A helical surface crowded with glutamates and aspartates poses a chemical problem: a binder that covers these charges must make up for the water it displaces, while also accommodating the basic and nonpolar side chains scattered among them. Here the surface belongs to a YlbF family regulator, and the binder is a nanobody. All structures and binding effects described are computed estimates that experiments would need to confirm.

Target sequence: MLSKAELEALAEKYEAKASRAYMNYQETGIPRYDREHRNAEDLASAMRMAAAASDDYSRLVNLRCSVAMEASKAQAAMREPEDKRMEAMEKVLKNLVSLAVMEGLVSDDRI

Starting nanobody: QVQLVESGGGLVQAGGSLRLSCAASGRISSSYNVGWFRQAPGKEREFVAVVRWSTGRTDYAHSVKGRFTISRDNAKNTVYLQMNSLKPEDTAVYYCAVGFGFFPPSRWQYWGQGTQVTVSS

Backbone model:
């Protein structure tokens, strides 16, 4: 399975191929170069789409793990003595807000 | 979803310079290309420049190579187009775009509203 980095590198190779074919088409008018340019553009775009999907999957997995860890902390906080329970809950909430800001789900409003 | 806001357009004398900015709201995946297109009245939108978000590598339309420079600032989530040695034929609305495309506008997913650049003789 190709990694995100391998897919991005392939995309750049096809973008370079597309650029060369585009220039050749502009200079000669030969239809084969137009087809080569369009085909290379399609492949490059597909590789970048695949790389983005791979990146999104990894970010989702990491987010899922982070939320599960905070959920475990919240469960543990419910078992704390009353004098520590509020502090533990506050920390969990702070961490969840930080995760949401990092993922772009809410804005970082520093008021 | 990514929102794009261009700025820096205006009126400038031939031979002059302008610097366009494109501020993105939202996350730009490292796999995206970010680019500039332009559209003169009565003409189709055309490719100007592209930068790969991950590597910073660039490409340019032949008509602007050597005069225009695209750059990115990942920390500010912003792309710039430095336009030097401007000519009247550079007059157009300039659009910032984000996506997986290269030359054809149809392969780009997110577009800004555009900023007018007018180069007087």
């Amino acid at each position: 399975m190709l990694s995100k980095a391998e897919l991005e590198a392939l995309a750049e190779k096809y973008e370079a191929k597309a650029s060369r074919a585009y220039m050749n088409y502009q200079e000669t008018g030969i239809p084969r170069y137009d087809r080569e340019h369009r085909n290379a553009e399609d492949l490059a775009s597909a590789m970048r789409m695949a790389a983005a999907a791979s990146d999104d999957y990894s970010r989702l997995v990491n987010l899922r793990c982070s939320v599960a860890m905070e959920a475990s902390k919240a469960q543990a906080a419910m078992r704390e003595p009353e004098d520590k329970r509020m502090e533990a809950m506050e920390k969990v909430l702070k961490n969840l807000v930080s995760l949401a800001v990092m993922e772009g789900l809410v804005s970082d409003d520093r008021i | 979803q990514v929102q794009l806001v261009e700025s820096g357009g205006g009126l400038v004398q031939a031979g002059g310079s302008l610097r366009l900015s494109c501020a993105a709201s939202g996350r730009i995946s490292s796999s995206y290309n970010v680019g500039w297109f332009r559209q003169a009245p009565g003409k189709e939108r055309e490719f100007v420049a592209v930068v790969r978000w991950s590597t910073g590598r660039t490409d340019y339309a032949h008509s602007v190579k050597g005069r225009f420079t695209i750059s990115r600032d990942n920390a500010k989530n912003t792309v710039y187009l430095q336009m030097n040695s401007l000519k009247p034929e550079d007059t157009a609305v300039y659009y910032c775009a984000v996506g997986f495309g290269f030359f054809p506008p149809s392969r780009w997913q997110y577009w800004g509203q555009g900023t007018q650049v007018t180069v007087s003789s």

Numbering runs sequentially along each chain and follows no antibody scheme. In the starting model, the binder's CDR1 loop pairs R27 with target D55 and D56, while binder S30, S31 and N33 form hydrogen bonds among target K4, E8, E15 and R48. In CDR2, R52, T55 and R57 gather around target E12. CDR3 lays F100 against target S45, R48, M49 and A52, and also engages through F102, F103, P104 and R107. This nanobody is the first reference. Each design is made from the reference, compared with it, and replaces it only if predicted to be better.

What impact does R52→H/R107→L have on binding strength? Predicted binding strength decreases sharply, and the reference stands. Binder R52 forms salt bridges with target E12 and E15, and binder R107 does so with target D42. A mostly neutral histidine and a nonpolar leucine give up that positive charge, which may explain the loss. The variant cannot be placed reliably on the target, however, and neither mutation can be blamed alone.

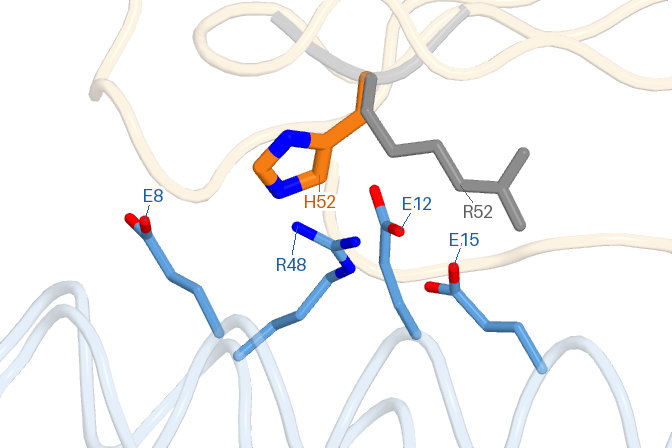
R52→H is overlaid on the reference pose, with the old side chain gray, the new one orange, and target E8, E12, E15 and R48 blue. In every panel, a dashed line is a polar contact in that particular model; the text follows the consensus of the predictions, so the two can differ.

Does F102→Y/R107→Y help or harm binding? It is predicted to harm it badly. In the reference, binder F102 rests against target E15. Tyrosine there adds a hydroxyl that needs room and a partner, while tyrosine at 107 removes the charge facing target D42. No dependable bound arrangement emerges to show which change matters.

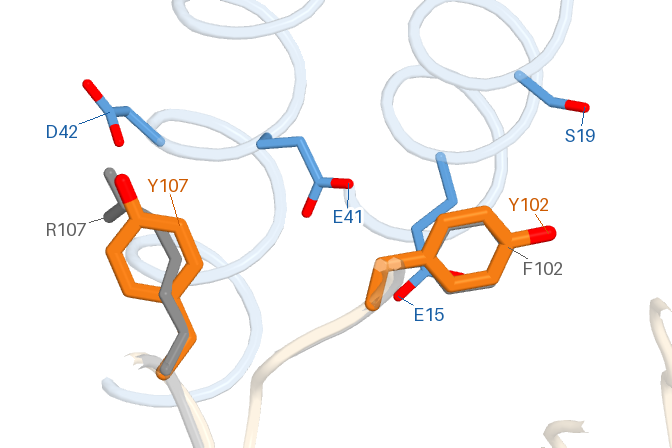
F102→Y/R107→Y is overlaid on the reference pose near target E15, S19, E41 and D42.

Would you keep F102→L/R107→K or drop it? Keep it; predicted binding improves, and it becomes the reference. Leucine still lies against target E15, and lysine preserves the salt bridge to target D42, so each position retains its chemical character with a smaller side chain. The contacts do not explain the gain, especially as binder R52 loses its hold on target E12.

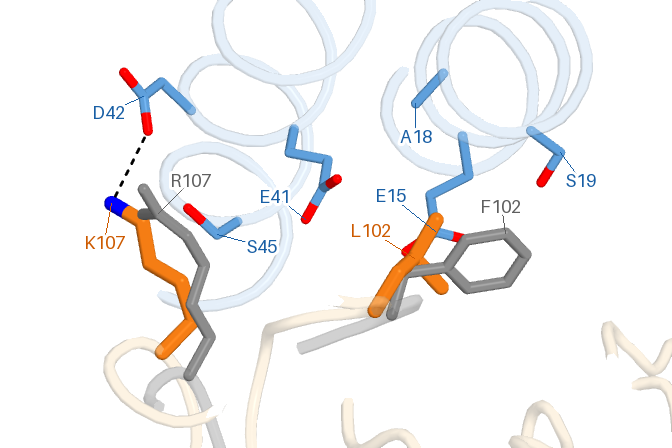
F102→L/R107→K is shown with target E15, A18, E41 and D42.

What does N33→G/F103→Y do to affinity for the target? It lowers predicted affinity. Glycine abandons the hydrogen bonds from binder N33 to target E15 and R48, and binder S30, S31 and T55 lose hydrogen bonds too. Tyrosine keeps the phenylalanine's contacts and adds a hydrogen bond to target S19. Glycine therefore looks the likelier cause, although the mutations are not tested separately.

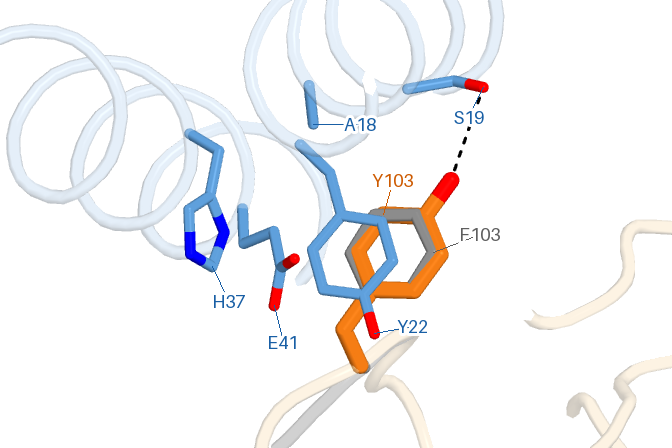
F103→Y is shown with target S19, Y22, H37 and E41.

How does F103→H affect binding strength? Computed binding strength increases, making this the reference. Histidine retains the ring's packing against target S19 and Y22, reaches target H37, and adds hydrogen bonds to target H37 and E41. A compact ring with polar nitrogens seems well suited to a patch that mixes aromatic and polar groups.

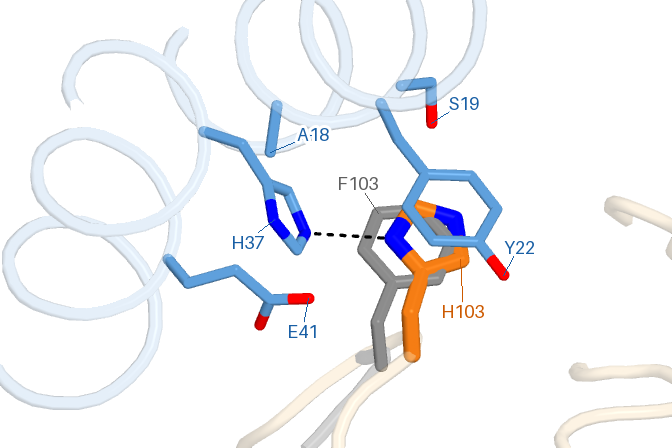
F103→H is shown with target S19, Y22, H37 and E41.

Is L102→M a help or a harm to binding? Neither, really, according to the prediction, so leucine stays. Methionine makes the same contact with target E15 and the same backbone hydrogen bond to target E41. These similarly sized nonpolar side chains appear interchangeable here.

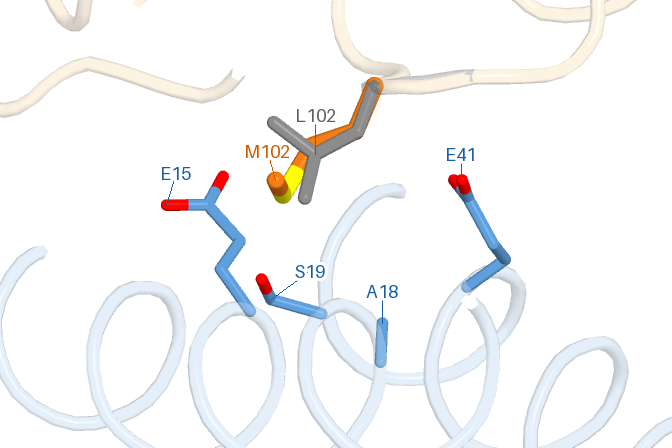
L102→M is shown with target E15, A18, S19 and E41.

Should S30→W/L102→R be kept or dropped? Drop it; predicted binding suffers greatly. The design replaces a small serine that hydrogen-bonds to target K4 with a bulky ring, and the leucine beside target E15 with a charged chain. Arginine near glutamate sounds attractive, but opposite charges also need suitable geometry. With no trustworthy model of this complex, the cause remains unresolved.

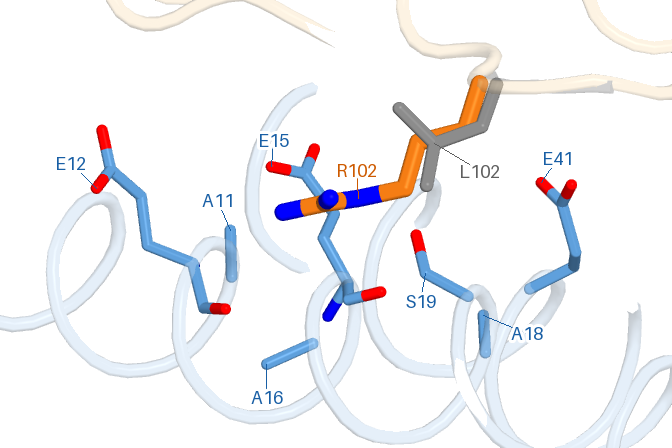
L102→R is overlaid on the reference pose near target E12, E15, S19 and E41.

What happens to affinity with K107→S? Predicted affinity falls. Lysine lies against target D42 and forms a salt bridge with it, whereas the short, neutral serine only grazes target E41. Binder H103 also loses its side-chain hydrogen bond to target E41. This single mutation suggests that position 107 needs reach and positive charge, in keeping with the paired designs that put leucine or tyrosine there.

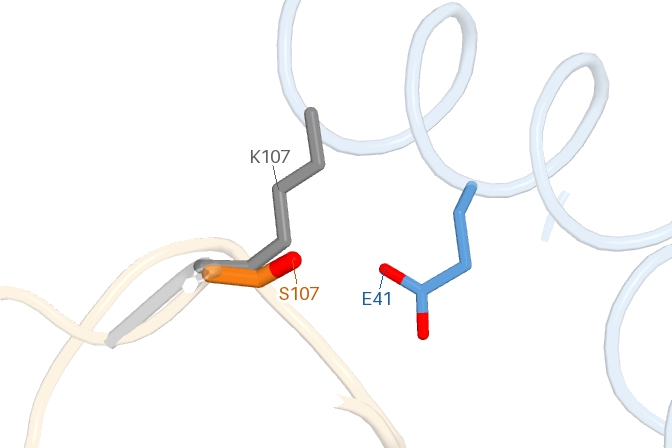
K107→S is shown near target E41, with the old binder overlaid on the new pose.

What is the impact of S30→I on binding strength? Modelled binding strength decreases. Isoleucine gains packing against target K4 and E8 but cannot supply serine's hydrogen bond to K4. Farther away, binder T55 loses its bond to target E12, and binder H103 its contact with target S19. Nonpolar contact seems a poor exchange for a hydroxyl among these charged residues.

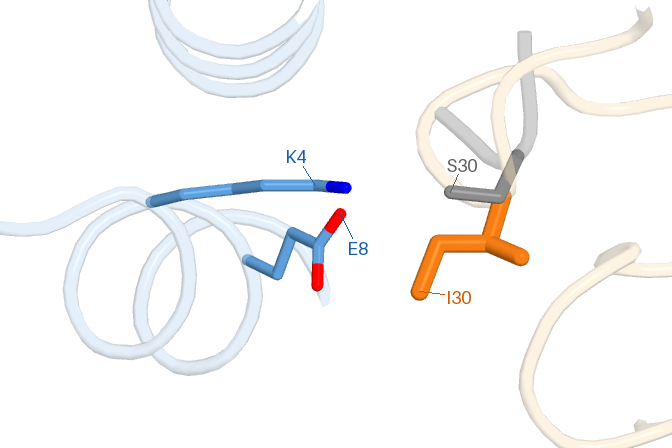
S30→I is shown with target K4 and E8.

Put plainly, does H103→Q help or harm binding? It does severe harm to predicted binding. Glutamine can donate and accept hydrogen bonds as histidine does, but lacks the ring that sits against target S19, Y22 and H37. Phenylalanine, tyrosine and histidine all settle onto this patch, while the glutamine design finds no convincing position, so the ring probably matters.

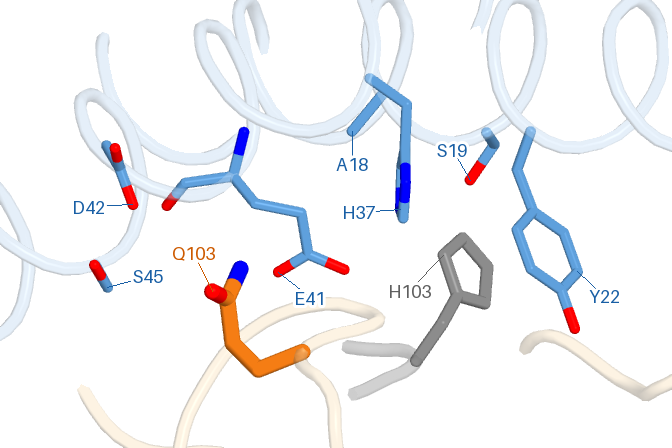
H103→Q is overlaid on the reference pose near target S19, Y22, H37 and E41.

Would you keep or drop L102→F/H103→F? Drop it; computed binding suffers. Restoring the original phenylalanines preserves packing against target E15, S19 and Y22, and brings back the salt bridge between binder R52 and target E12. However, histidine's hydrogen bonds to target H37 and E41 disappear, as does the backbone bond from binder position 102 to E41. These polar contacts may be worth more than the recovered bridge.

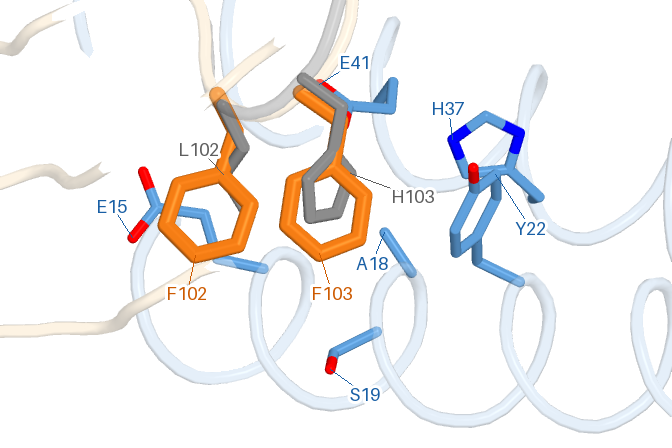
L102→F/H103→F is shown with target E15, S19, Y22, H37 and E41.

What does S31→M do to affinity? It lowers expected affinity steeply. Serine nestles against target A51 and A52, hydrogen-bonding to target E8, to the A52 backbone and, through its own backbone, to target R48. Methionine touches the alanines and target K4 but makes none of those bonds, and binder S30 and N33 lose contacts as well. The long side chain appears to disrupt a closely fitted polar network.

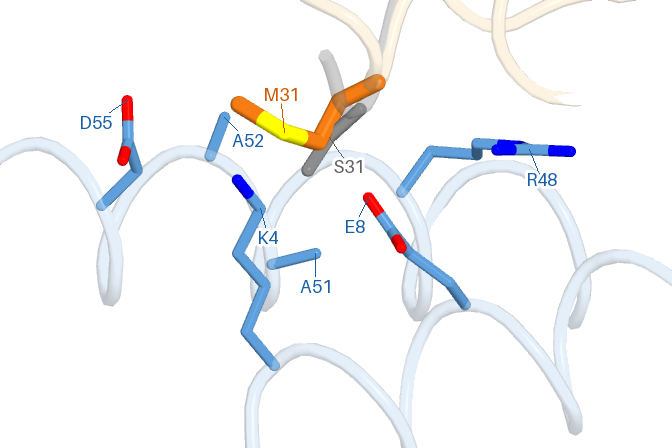
S31→M is shown with target K4, E8, R48, A51 and A52.

How does binding strength respond to P104→R? Predicted binding strength increases, and this design becomes the reference. Proline only rests against target E41. Arginine extends along target H37, R38 and E41, forms salt bridges with target E41 and D42, and hydrogen-bonds to the R38 backbone. Its own backbone, which has the NH that proline lacks, also bonds to E41. These gains plausibly outweigh the hydrogen bonds lost by binder T55 and H103.

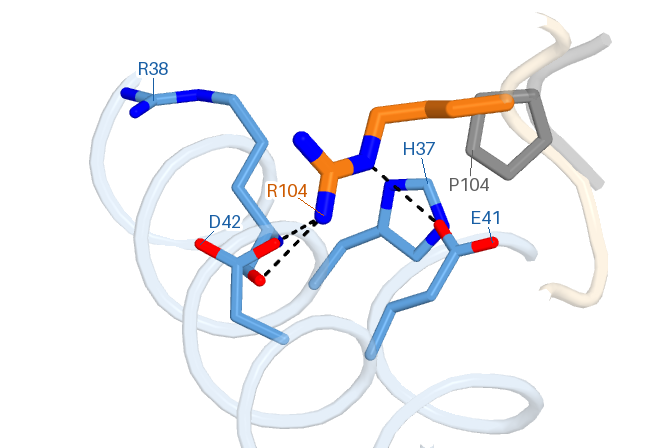
P104→R is shown with target H37, R38, E41 and D42.

Does N33→D help binding or harm it? The predicted harm is large. Asparagine hydrogen-bonds to both acidic E15 and basic R48 on the target, which its amide can do by acting as donor and acceptor. Aspartate is nearly the same shape yet holds no stable contact, and binder S31 loosens from target R48 and A51. Losing the donor and putting negative charge near E15 is a likely explanation.

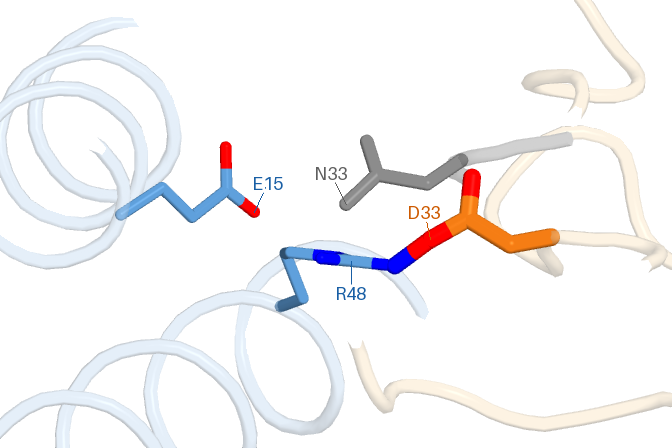
N33→D is shown with target E15 and R48.

Is S31→P one to keep or to drop? Either way; predicted binding hardly shifts, and serine stays. Proline gives up the hydroxyl's hydrogen bonds but fits against target K4, E8, A51 and A52 and retains the backbone bond to target R48. Unlike methionine, it may be compact enough to leave the loop properly seated.

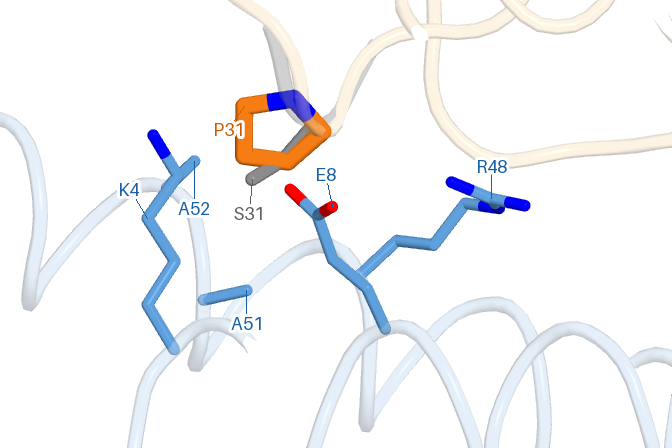
S31→P is shown with target K4, E8, R48, A51 and A52.

What does R57→N do to affinity for the target? It leaves computed affinity essentially unchanged, and the reference stands. The salt bridge to target E12 vanishes, and asparagine makes no lasting contact in its place. That bridge apparently contributes little, as can happen when water satisfies the separated charges about equally well.

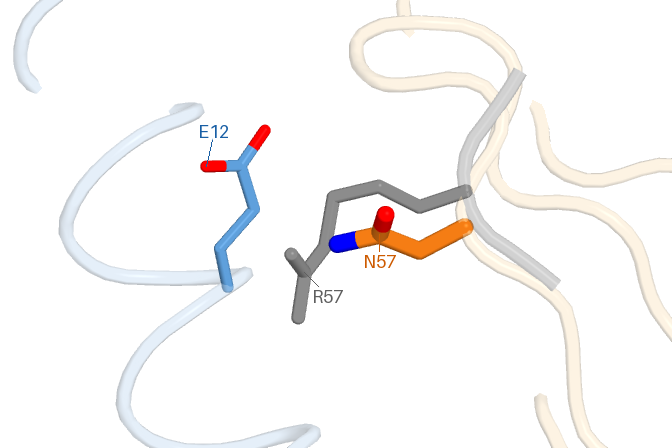
R57→N is shown with target E12.

What impact does R52→L have on binding strength? Predicted binding strength is about the same, so arginine remains. Leucine replaces the salt bridge to target E15 with packing and removes a positive charge close to target R48, effects that may cancel. Meanwhile, target E12 trades its bridge with binder R57 for a hydrogen bond with binder S54. Charge at position 52 appears dispensable in this reference.

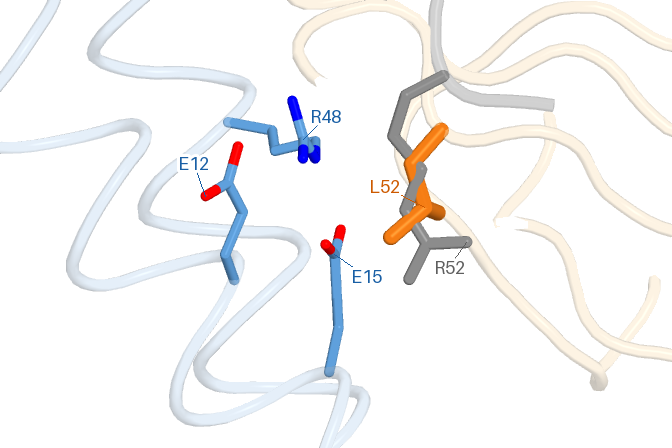
R52→L is shown with target E12, E15 and R48.

Is binding helped or harmed by S30→F/N33→D? It is harmed in the prediction. The binder shifts on the target, and its aspartate now forms a salt bridge with target R48, though the link to target E15 is gone. Phenylalanine loses serine's bond to target K4 and merely brushes target D56 and R59. Binder S31 switches from target E8 to D56, and binder R27 releases target D55. The new contacts seem not to repay those lost.

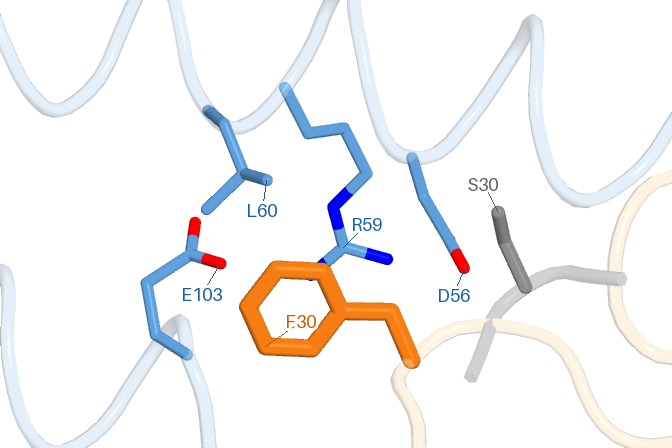
S30→F is shown near target D56 and R59, with the old binder overlaid on the new pose.

Would you keep S31→N or drop it? Either way; expected binding holds about level, and the reference is retained. Asparagine hydrogen-bonds to target E8 and R48 and lies against target A51, preserving much of serine's role. This may offset the contacts that binder S30 loses with target K4 and binder N33 with target R48.

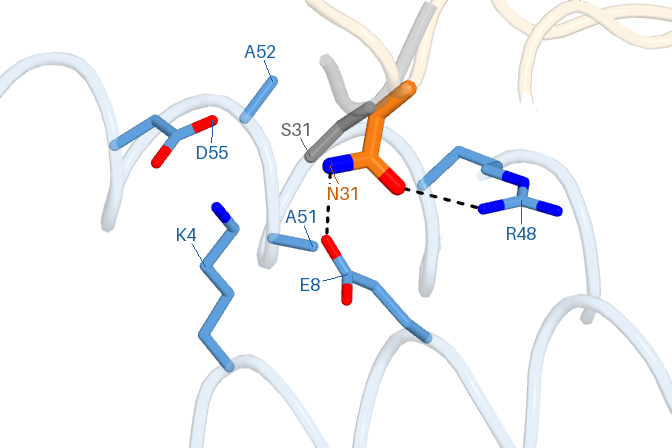
S31→N is shown with target K4, E8, R48 and A51.

The best design overall carries F102→L/F103→H/P104→R/R107→K, all in CDR3. It is predicted to bind far better than the starting nanobody, with moderate confidence in the modelled interface.

Final sequence: QVQLVESGGGLVQAGGSLRLSCAASGRISSSYNVGWFRQAPGKEREFVAVVRWSTGRTDYAHSVKGRFTISRDNAKNTVYLQMNSLKPEDTAVYYCAVGFGLHRPSKWQYWGQGTQVTVSS

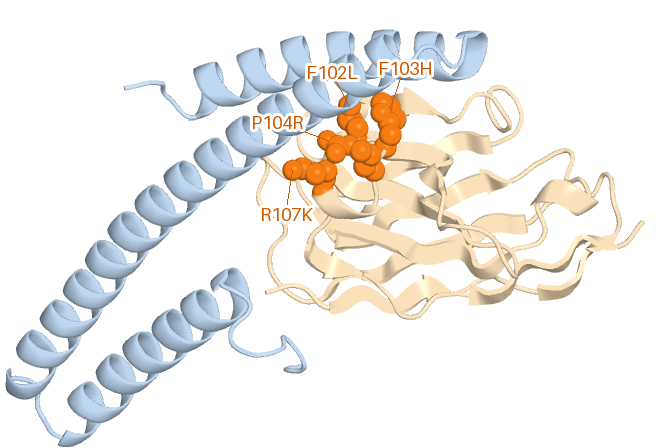
The whole final complex shows the target in pale blue and the binder in pale orange, with side chains that differ from the start as orange spheres.

The predictions favor a binder whose CDR3 matches the target's acidic E41 and D42 with long, positive side chains, here arginine at 104 and lysine at 107. Binder position 103 does best with a ring that can also hydrogen-bond, as histidine does beside target Y22 and H37, and position 102 suits a medium nonpolar side chain such as leucine or methionine. Binder F100 and R27 also carry contacts in the model, although no mutation tests their worth.

In CDR1, the predictions favor serine at 30, a compact residue such as serine, proline or asparagine at 31, and a neutral amide at 33 to span target E15 and R48. The CDR2 arginines are more negotiable, since leucine at 52 or asparagine at 57 is tolerated individually. The changes to avoid in the binder are bulky nonpolar residues at 30, a long side chain at 31, negative charge at 33, loss of the ring at 103 and loss of positive charge at 107.